The binder, a nanobody, covers a patch of a Knr4/Smi1-like domain-containing protein where strands meet neighbouring loops and helices. Aromatic side chains and a methionine share this surface with arginines and a number of acidic residues.

Target sequence: MSSNDDQIAQAESRLGVRFPADYRTFLATGGSVSRFVLSADDFLMINAIEELVDVNEAGDIHERFPGGVVIGRDGDREMLTYDFRQEPPALFLLDNSAQDWSAAIHQATLLTTLLEQFPEHGWNWDDQEPATQ

Starting nanobody: QVQLVESGGGMVQPGGSLRLSCAASGFSVSDYWMSWVRRAPGKGPEWVSVIDPEFGIKSYADSVEGRFTISRDNAKNTLYLQMNSLKPEDTALYYCARWSRENKKLVFYWGQGTQVTVSS

A model of the two together, with the target as the first chain:
Amino acid sequence: MSSNDDQIAQAESRLGVRFPADYRTFLATGGSVSRFVLSADDFLMINAIEELVDVNEAGDIHERFPGGVVIGRDGDREMLTYDFRQEPPALFLLDNSAQDWSAAIHQATLLTTLLEQFPEHGWNWDDQEPATQ
Amino acid sequence: QVQLVESGGGMVQPGGSLRLSCAASGFSVSDYWMSWVRRAPGKGPEWVSVIDPEFGIKSYADSVEGRFTISRDNAKNTLYLQMNSLKPEDTALYYCARWSRENKKLVFYWGQGTQVTVSS
């Protein structure tokens, strides 16, 4: 746990953000509490803390999605991404080929809310709630 | 046509090892999220391991972390699961899976599975 706390602080520093409390708690448990959530037709994987910086730096995420931090994937082309341009940051789904926030689809304000809803509902694909900006 | 054929299952004593193989055809294993999923008797599917085509990250369920290793051989178009320190709770039908999203819906392509039985 203390190594995870150090990794979390390093990730926040490298990414220039402060993680929301529920996400920080999720990371502090080492991601060992259910990183995978299934629905009847869908899948969600949350990245472990040791993957987080590499995922965000290798994918040019900051350049394409200012304020964005990818924290998970749908097992295909979509990325679960915090939008730190707003306070509190909310979670959006982005296609990995997208070049900006314009096509982002809102999922939840809190990670715990998304995780609780996911088994029954899967991803939200309703694009009537555009991303900020 | 997408096909996945699992092999390498069998009966093994606790503490033993098995190596599962998944021969893929109709697509390249390097282009897709590939995973191992298991279904124990009387239970629903449980994700075991995944490998990310974009970042090459290997991830594992907590129940197998440190004991199982996913890998792929792109030249042979084959996915592997090395299973060490096997326990009775690892007894299951093991499937290789490829995922893709079609019309907003995640679609799984599965093989027929290979049985792993861990008992003394």

All structures and binding effects described here are computed, and none has been measured. Residues are numbered sequentially along each chain, without an antibody numbering scheme. Each design is made from, and compared with, the best one so far, called the template.

## Design 1: W33F

The CDR1 mutation W33F leaves the modelled interface about level. Phenylalanine keeps tryptophan's contacts with target M45, R73, G75 and D76 but cannot hydrogen bond to the D76 backbone, and binder K105 loses its salt bridge to target D41. Neither bond appears essential. The starting nanobody remains the template.

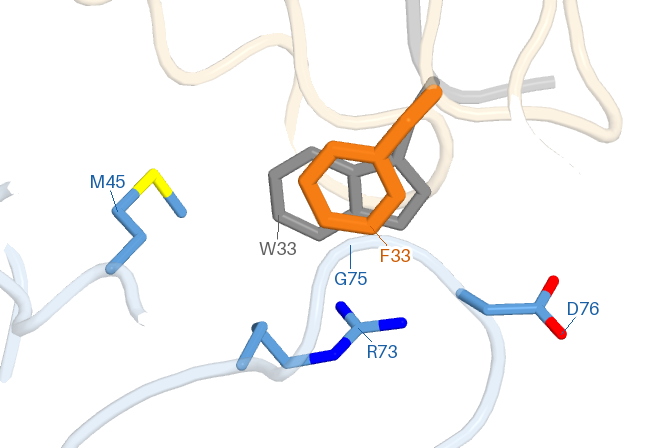
W33F, with the old side chain in gray, the new one in orange, and target M45, R73, G75 and D76 in blue. Dashes in these pictures mark polar contacts in a single prediction; the text counts only contacts that most of the models share.

## Design 2: K105R and L106E

With K105R and L106E in CDR3, the modelled interface deteriorates sharply. In the template, K105 pairs with target D41, while L106 bonds to that residue backbone to backbone and rests against target D42. The variant has no reliable placement. Glutamate may be repelled by these aspartates, although the two mutations cannot be judged separately.

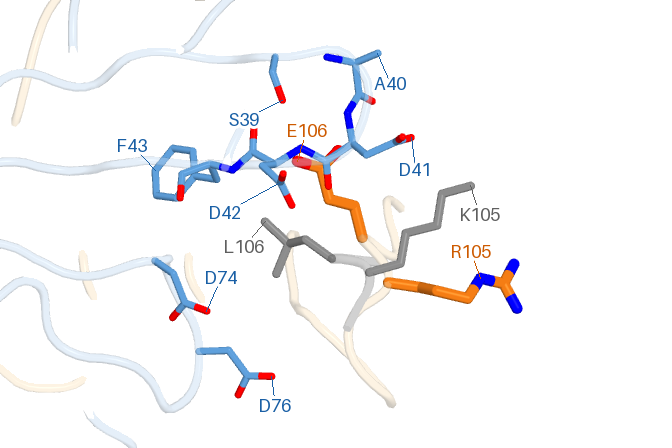
K105R and L106E near target D41, D42 and F43.

## Design 3: K104G

The modelled interface deteriorates when CDR3 takes K104G. Lysine lies against target W125, and without it the binding mode is uncertain. Glycine removes that side chain and loosens the backbone, either of which could matter.

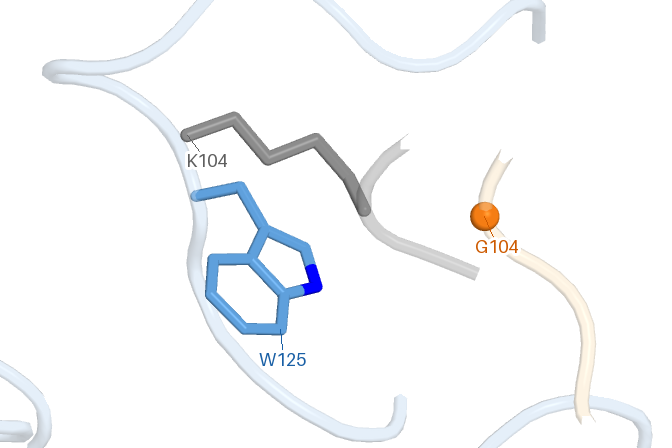
K104G beside target W125.

## Design 4: D52Y

D52Y, in CDR2, causes a large deterioration of the modelled interface. The aspartate forms a salt bridge with target R73, whereas the variant yields no trustworthy complex. Lost charge pairing and added bulk are both plausible causes.

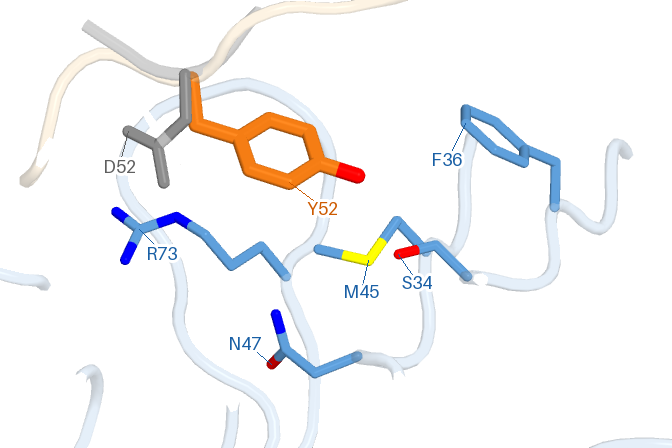
D52Y among target F36, M45, N47 and R73.

## Design 5: F55L

After F55L, also in CDR2, the modelled interface deteriorates. Phenylalanine spans target V55, A58 and R73, but leucine reaches only V55, and the salt bridge from binder D52 to target R73 disappears. A broad ring seems to cover this partly helical surface better than a branched chain.

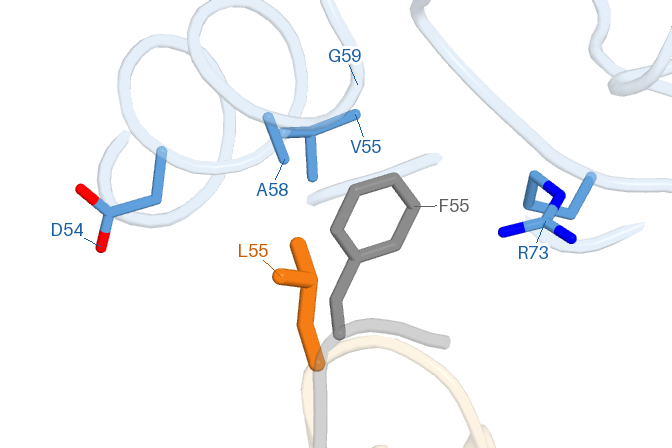
F55L facing target V55, A58 and R73.

## Design 6: W33R

W33R makes the modelled interface deteriorate severely. The template's ring lies against target M45 and R73, and the variant cannot be positioned with confidence. Arginine would bring a positive charge beside a nonpolar side chain and another arginine, probably a poor match.

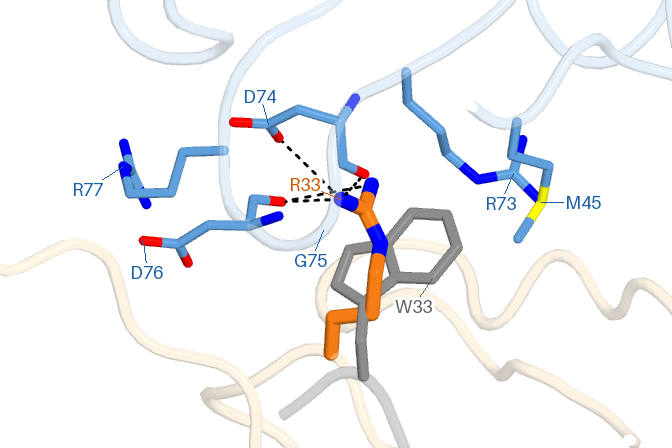
W33R with target M45, R73, G75 and D76.

## Design 7: W33H

With W33H, the modelled interface deteriorates greatly, and no dependable arrangement emerges. Histidine is aromatic, but smaller and more polar than tryptophan or phenylalanine, so it may cover target M45 and G75 poorly.

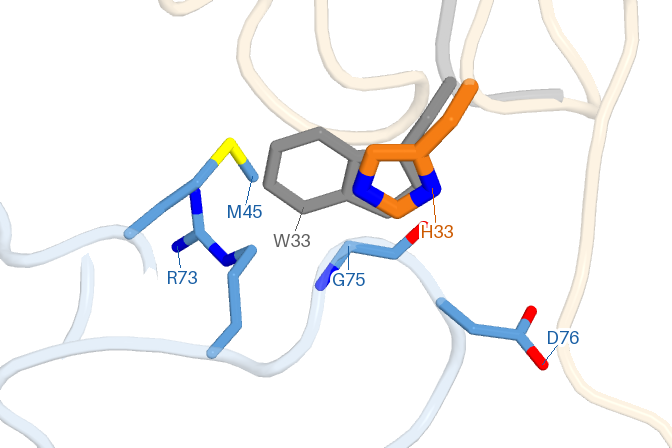
W33H beside target M45, R73, G75 and D76.

## Design 8: L106R

The CDR3 mutation L106R leads the modelled interface to deteriorate. Leucine touches target D42 and shares a backbone hydrogen bond with D41, while arginine's contacts remain unresolved. A positive charge might seem suited to these acidic neighbours, but leucine's shape or nonpolar character may matter more.

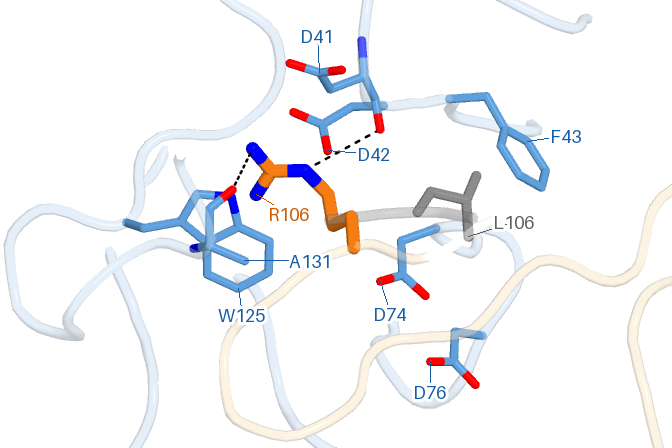
L106R near target D41, D42, F43 and D74.

## Design 9: P53N

With P53N in CDR2, the modelled interface improves. Proline makes no consistent contact, whereas asparagine just grazes target R73. Binder W33 stops packing against target D76 but keeps its hydrogen bond there. These small shifts do not explain the gain, though replacing proline may let the loop settle more easily. P53N enters the template.

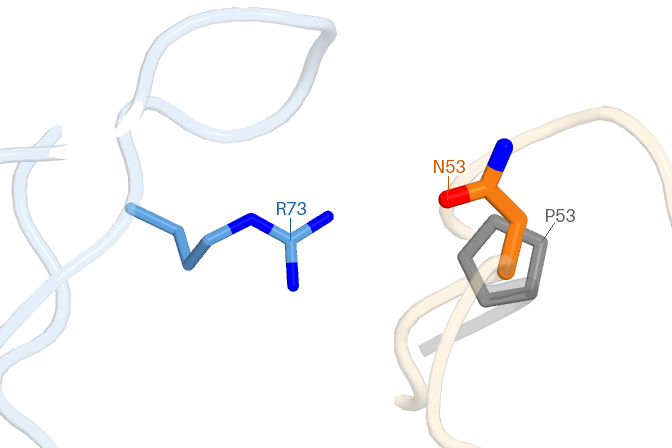
P53N beside target R73.

## Design 10: W33N

On the new template, W33N brings a steep deterioration of the modelled interface. Tryptophan here covers target F43, M45, R73 and G75, and the variant finds no well-defined position. Asparagine is probably too small and polar to replace the ring.

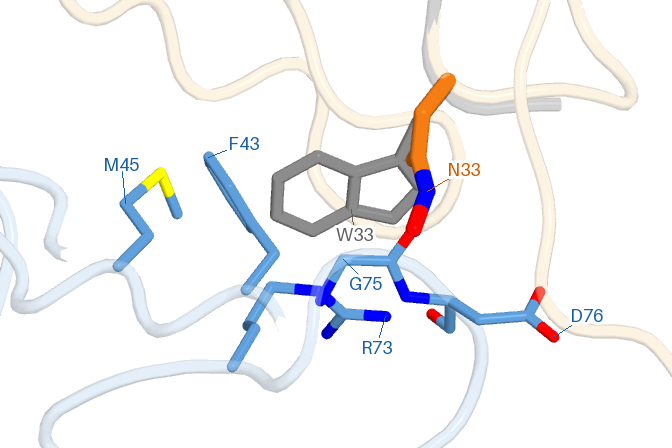
W33N among target F43, M45, R73 and G75.

## Design 11: W33F

When W33F is made in the presence of N53, the modelled interface improves. Phenylalanine retains the contacts with target F43, M45, R73 and G75, without the hydrogen bond to D76. Binder V50 now meets target F43, and binder W99 trades packing against target G75 for a hydrogen bond to its backbone. Binder F55 and K105 stop packing against target R73 and D41, respectively.

The same mutation is neutral in design 1, so its value appears to depend on binder position 53. The template now carries W33F and P53N.

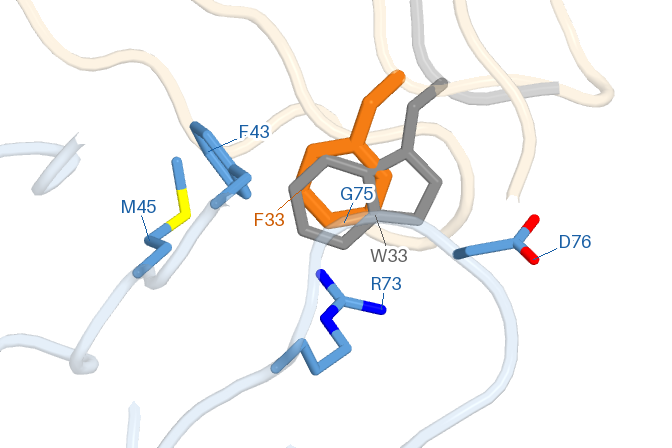
W33F with target F43, M45, R73, G75 and D76.

## Design 12: F33R

The modelled interface deteriorates drastically with F33R. Phenylalanine's seat on target F43, M45, R73 and G75 gives way to an uncertain complex. As with W33R, a flexible, charged chain seems a poor substitute for a nonpolar ring.

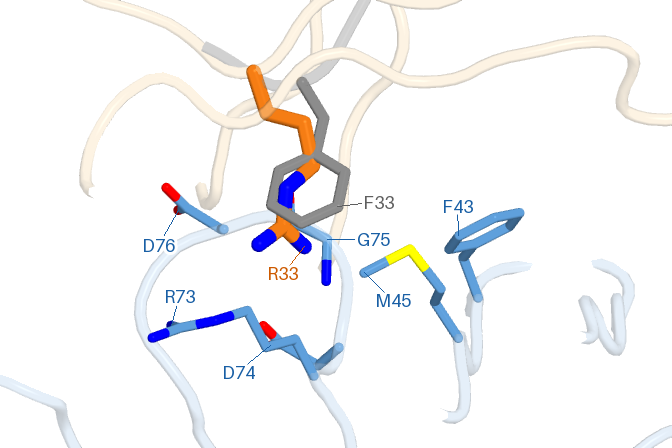
F33R facing target F43, M45, R73 and G75.

## Design 13: D52P and R101W

Combining D52P in CDR2 with R101W in CDR3 makes the modelled interface deteriorate heavily. In the template, D52 pairs with target R73, while R101 forms salt bridges with target D42 and D74 and lies against D76 and W125. Both charges vanish, and no credible placement remains. Either mutation, or both, could be responsible.

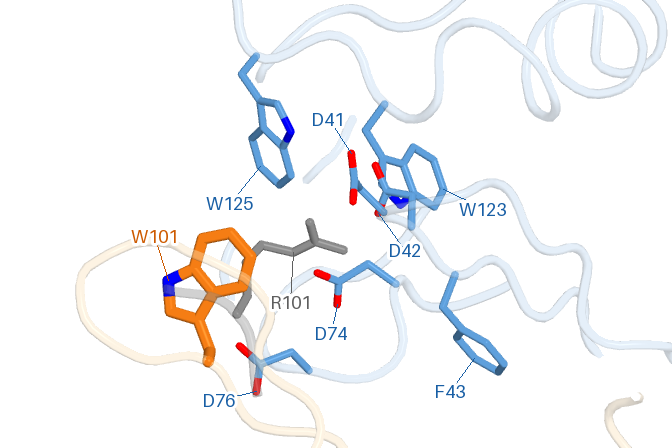
R101W, with the variant laid onto the template's pose, near target D42, D74, D76 and W125.

## Design 14: F33Y

F33Y produces a large deterioration of the modelled interface. Tyrosine still touches target F43, M45 and G75 but loses R73, a modest change for so large an effect. Its added hydroxyl may be poorly accommodated, which suggests that aromatic character alone is insufficient.

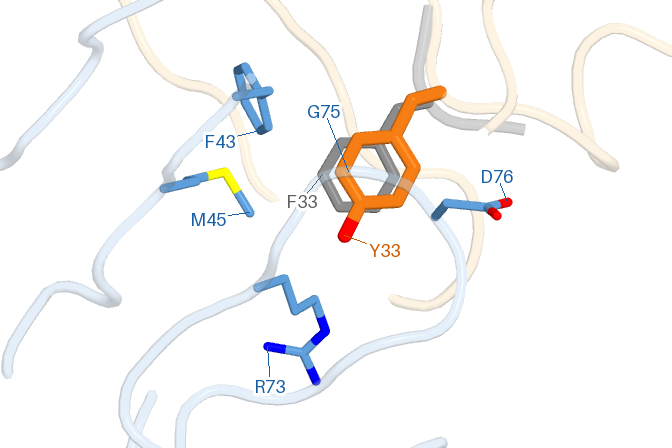
F33Y among target F43, M45, R73 and G75.

## Design 15: F33D and V50E

With F33D in CDR1 and V50E in CDR2, the modelled interface deteriorates sharply. Both original residues touch target F43, and the variant's orientation is unresolved. Burying carboxylates against that ring is probably costly, though the share of each mutation is unknown.

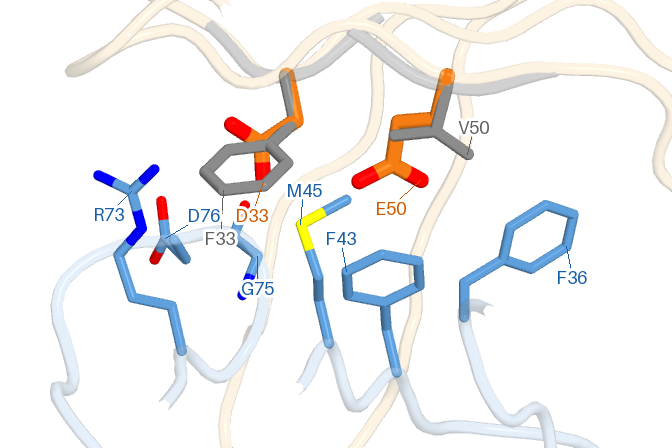
F33D and V50E, with the variant laid onto the template's pose, near target F36, F43, M45 and R73.

## Design 16: R101K

R101K causes the modelled interface to deteriorate severely. Arginine bridges target D42 and D74, hydrogen bonds to the D74 backbone and rests against W125, whereas the lysine variant cannot be placed reliably. Since the charge is preserved, arginine's reach and its flat group of hydrogen bond donors are likely what matter.

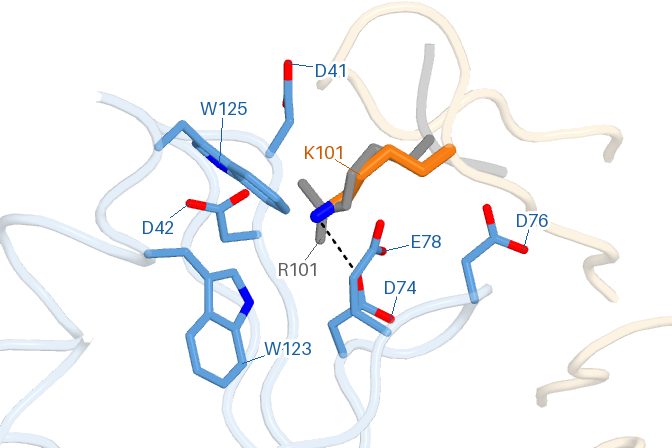
R101K amid target D42, D74, D76 and W125.

## Design 17: W99L and F108I

The modelled interface improves with the CDR3 pair W99L and F108I. Leucine keeps tryptophan's contact with target F43 but gives up its hydrogen bond to G75. Neither side chain at binder position 108 touches the target consistently. In CDR2, S59 and the backbone of K58 gain hydrogen bonds to target R35, and S59 also meets target F36. The binder may have reseated slightly, but neither mutation can be credited alone. Both are kept.

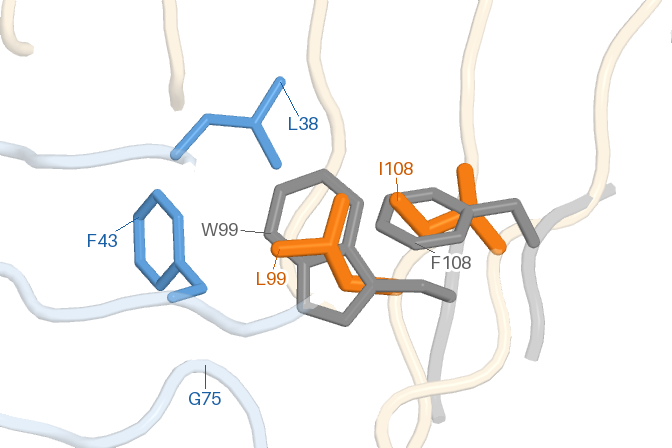
W99L and F108I with target L38, F43 and G75.

## What the target asks of a binder

The best design carries W33F, P53N, W99L and F108I. Its modelled interface is greatly improved over the start and is predicted with confidence.

Final nanobody: QVQLVESGGGMVQPGGSLRLSCAASGFSVSDYFMSWVRRAPGKGPEWVSVIDNEFGIKSYADSVEGRFTISRDNAKNTLYLQMNSLKPEDTALYYCARLSRENKKLVIYWGQGTQVTVSS

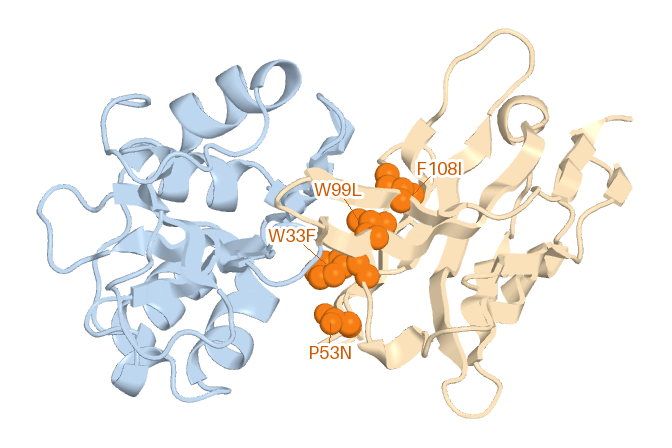
The final complex, with the target in pale blue, the binder in pale orange and the side chains that differ from the start as orange spheres.

The predictions favor nonpolar cover for the target's strands. Binder position 33 does best as phenylalanine over target F43 and M45, at least alongside N53. Binder W47, V50 and L99 extend this cover across target F36, L38 and F43, and binder position 55 prefers phenylalanine to leucine against target V55 and A58.

At the acidic cluster of target D42, D74 and D76, the predictions call for arginine at binder position 101, supported by K104 against target W125 and L106 against target D42 and F43. The target's arginines take polar partners from CDR2: R35 bonds to S59 and the K58 backbone, and R73 to N53 and E54. Binder D52 also seems worth retaining, although in the final model it rests against target M45 and the salt bridge to R73 belongs to E54.

The changes to avoid, on these predictions, are charged or small polar residues or tyrosine at binder position 33, tyrosine at 52, lysine at 101, glycine at 104 and arginine at 106. Acidic residues at 50 and 106 also look unfavorable, though each is tested only alongside another mutation.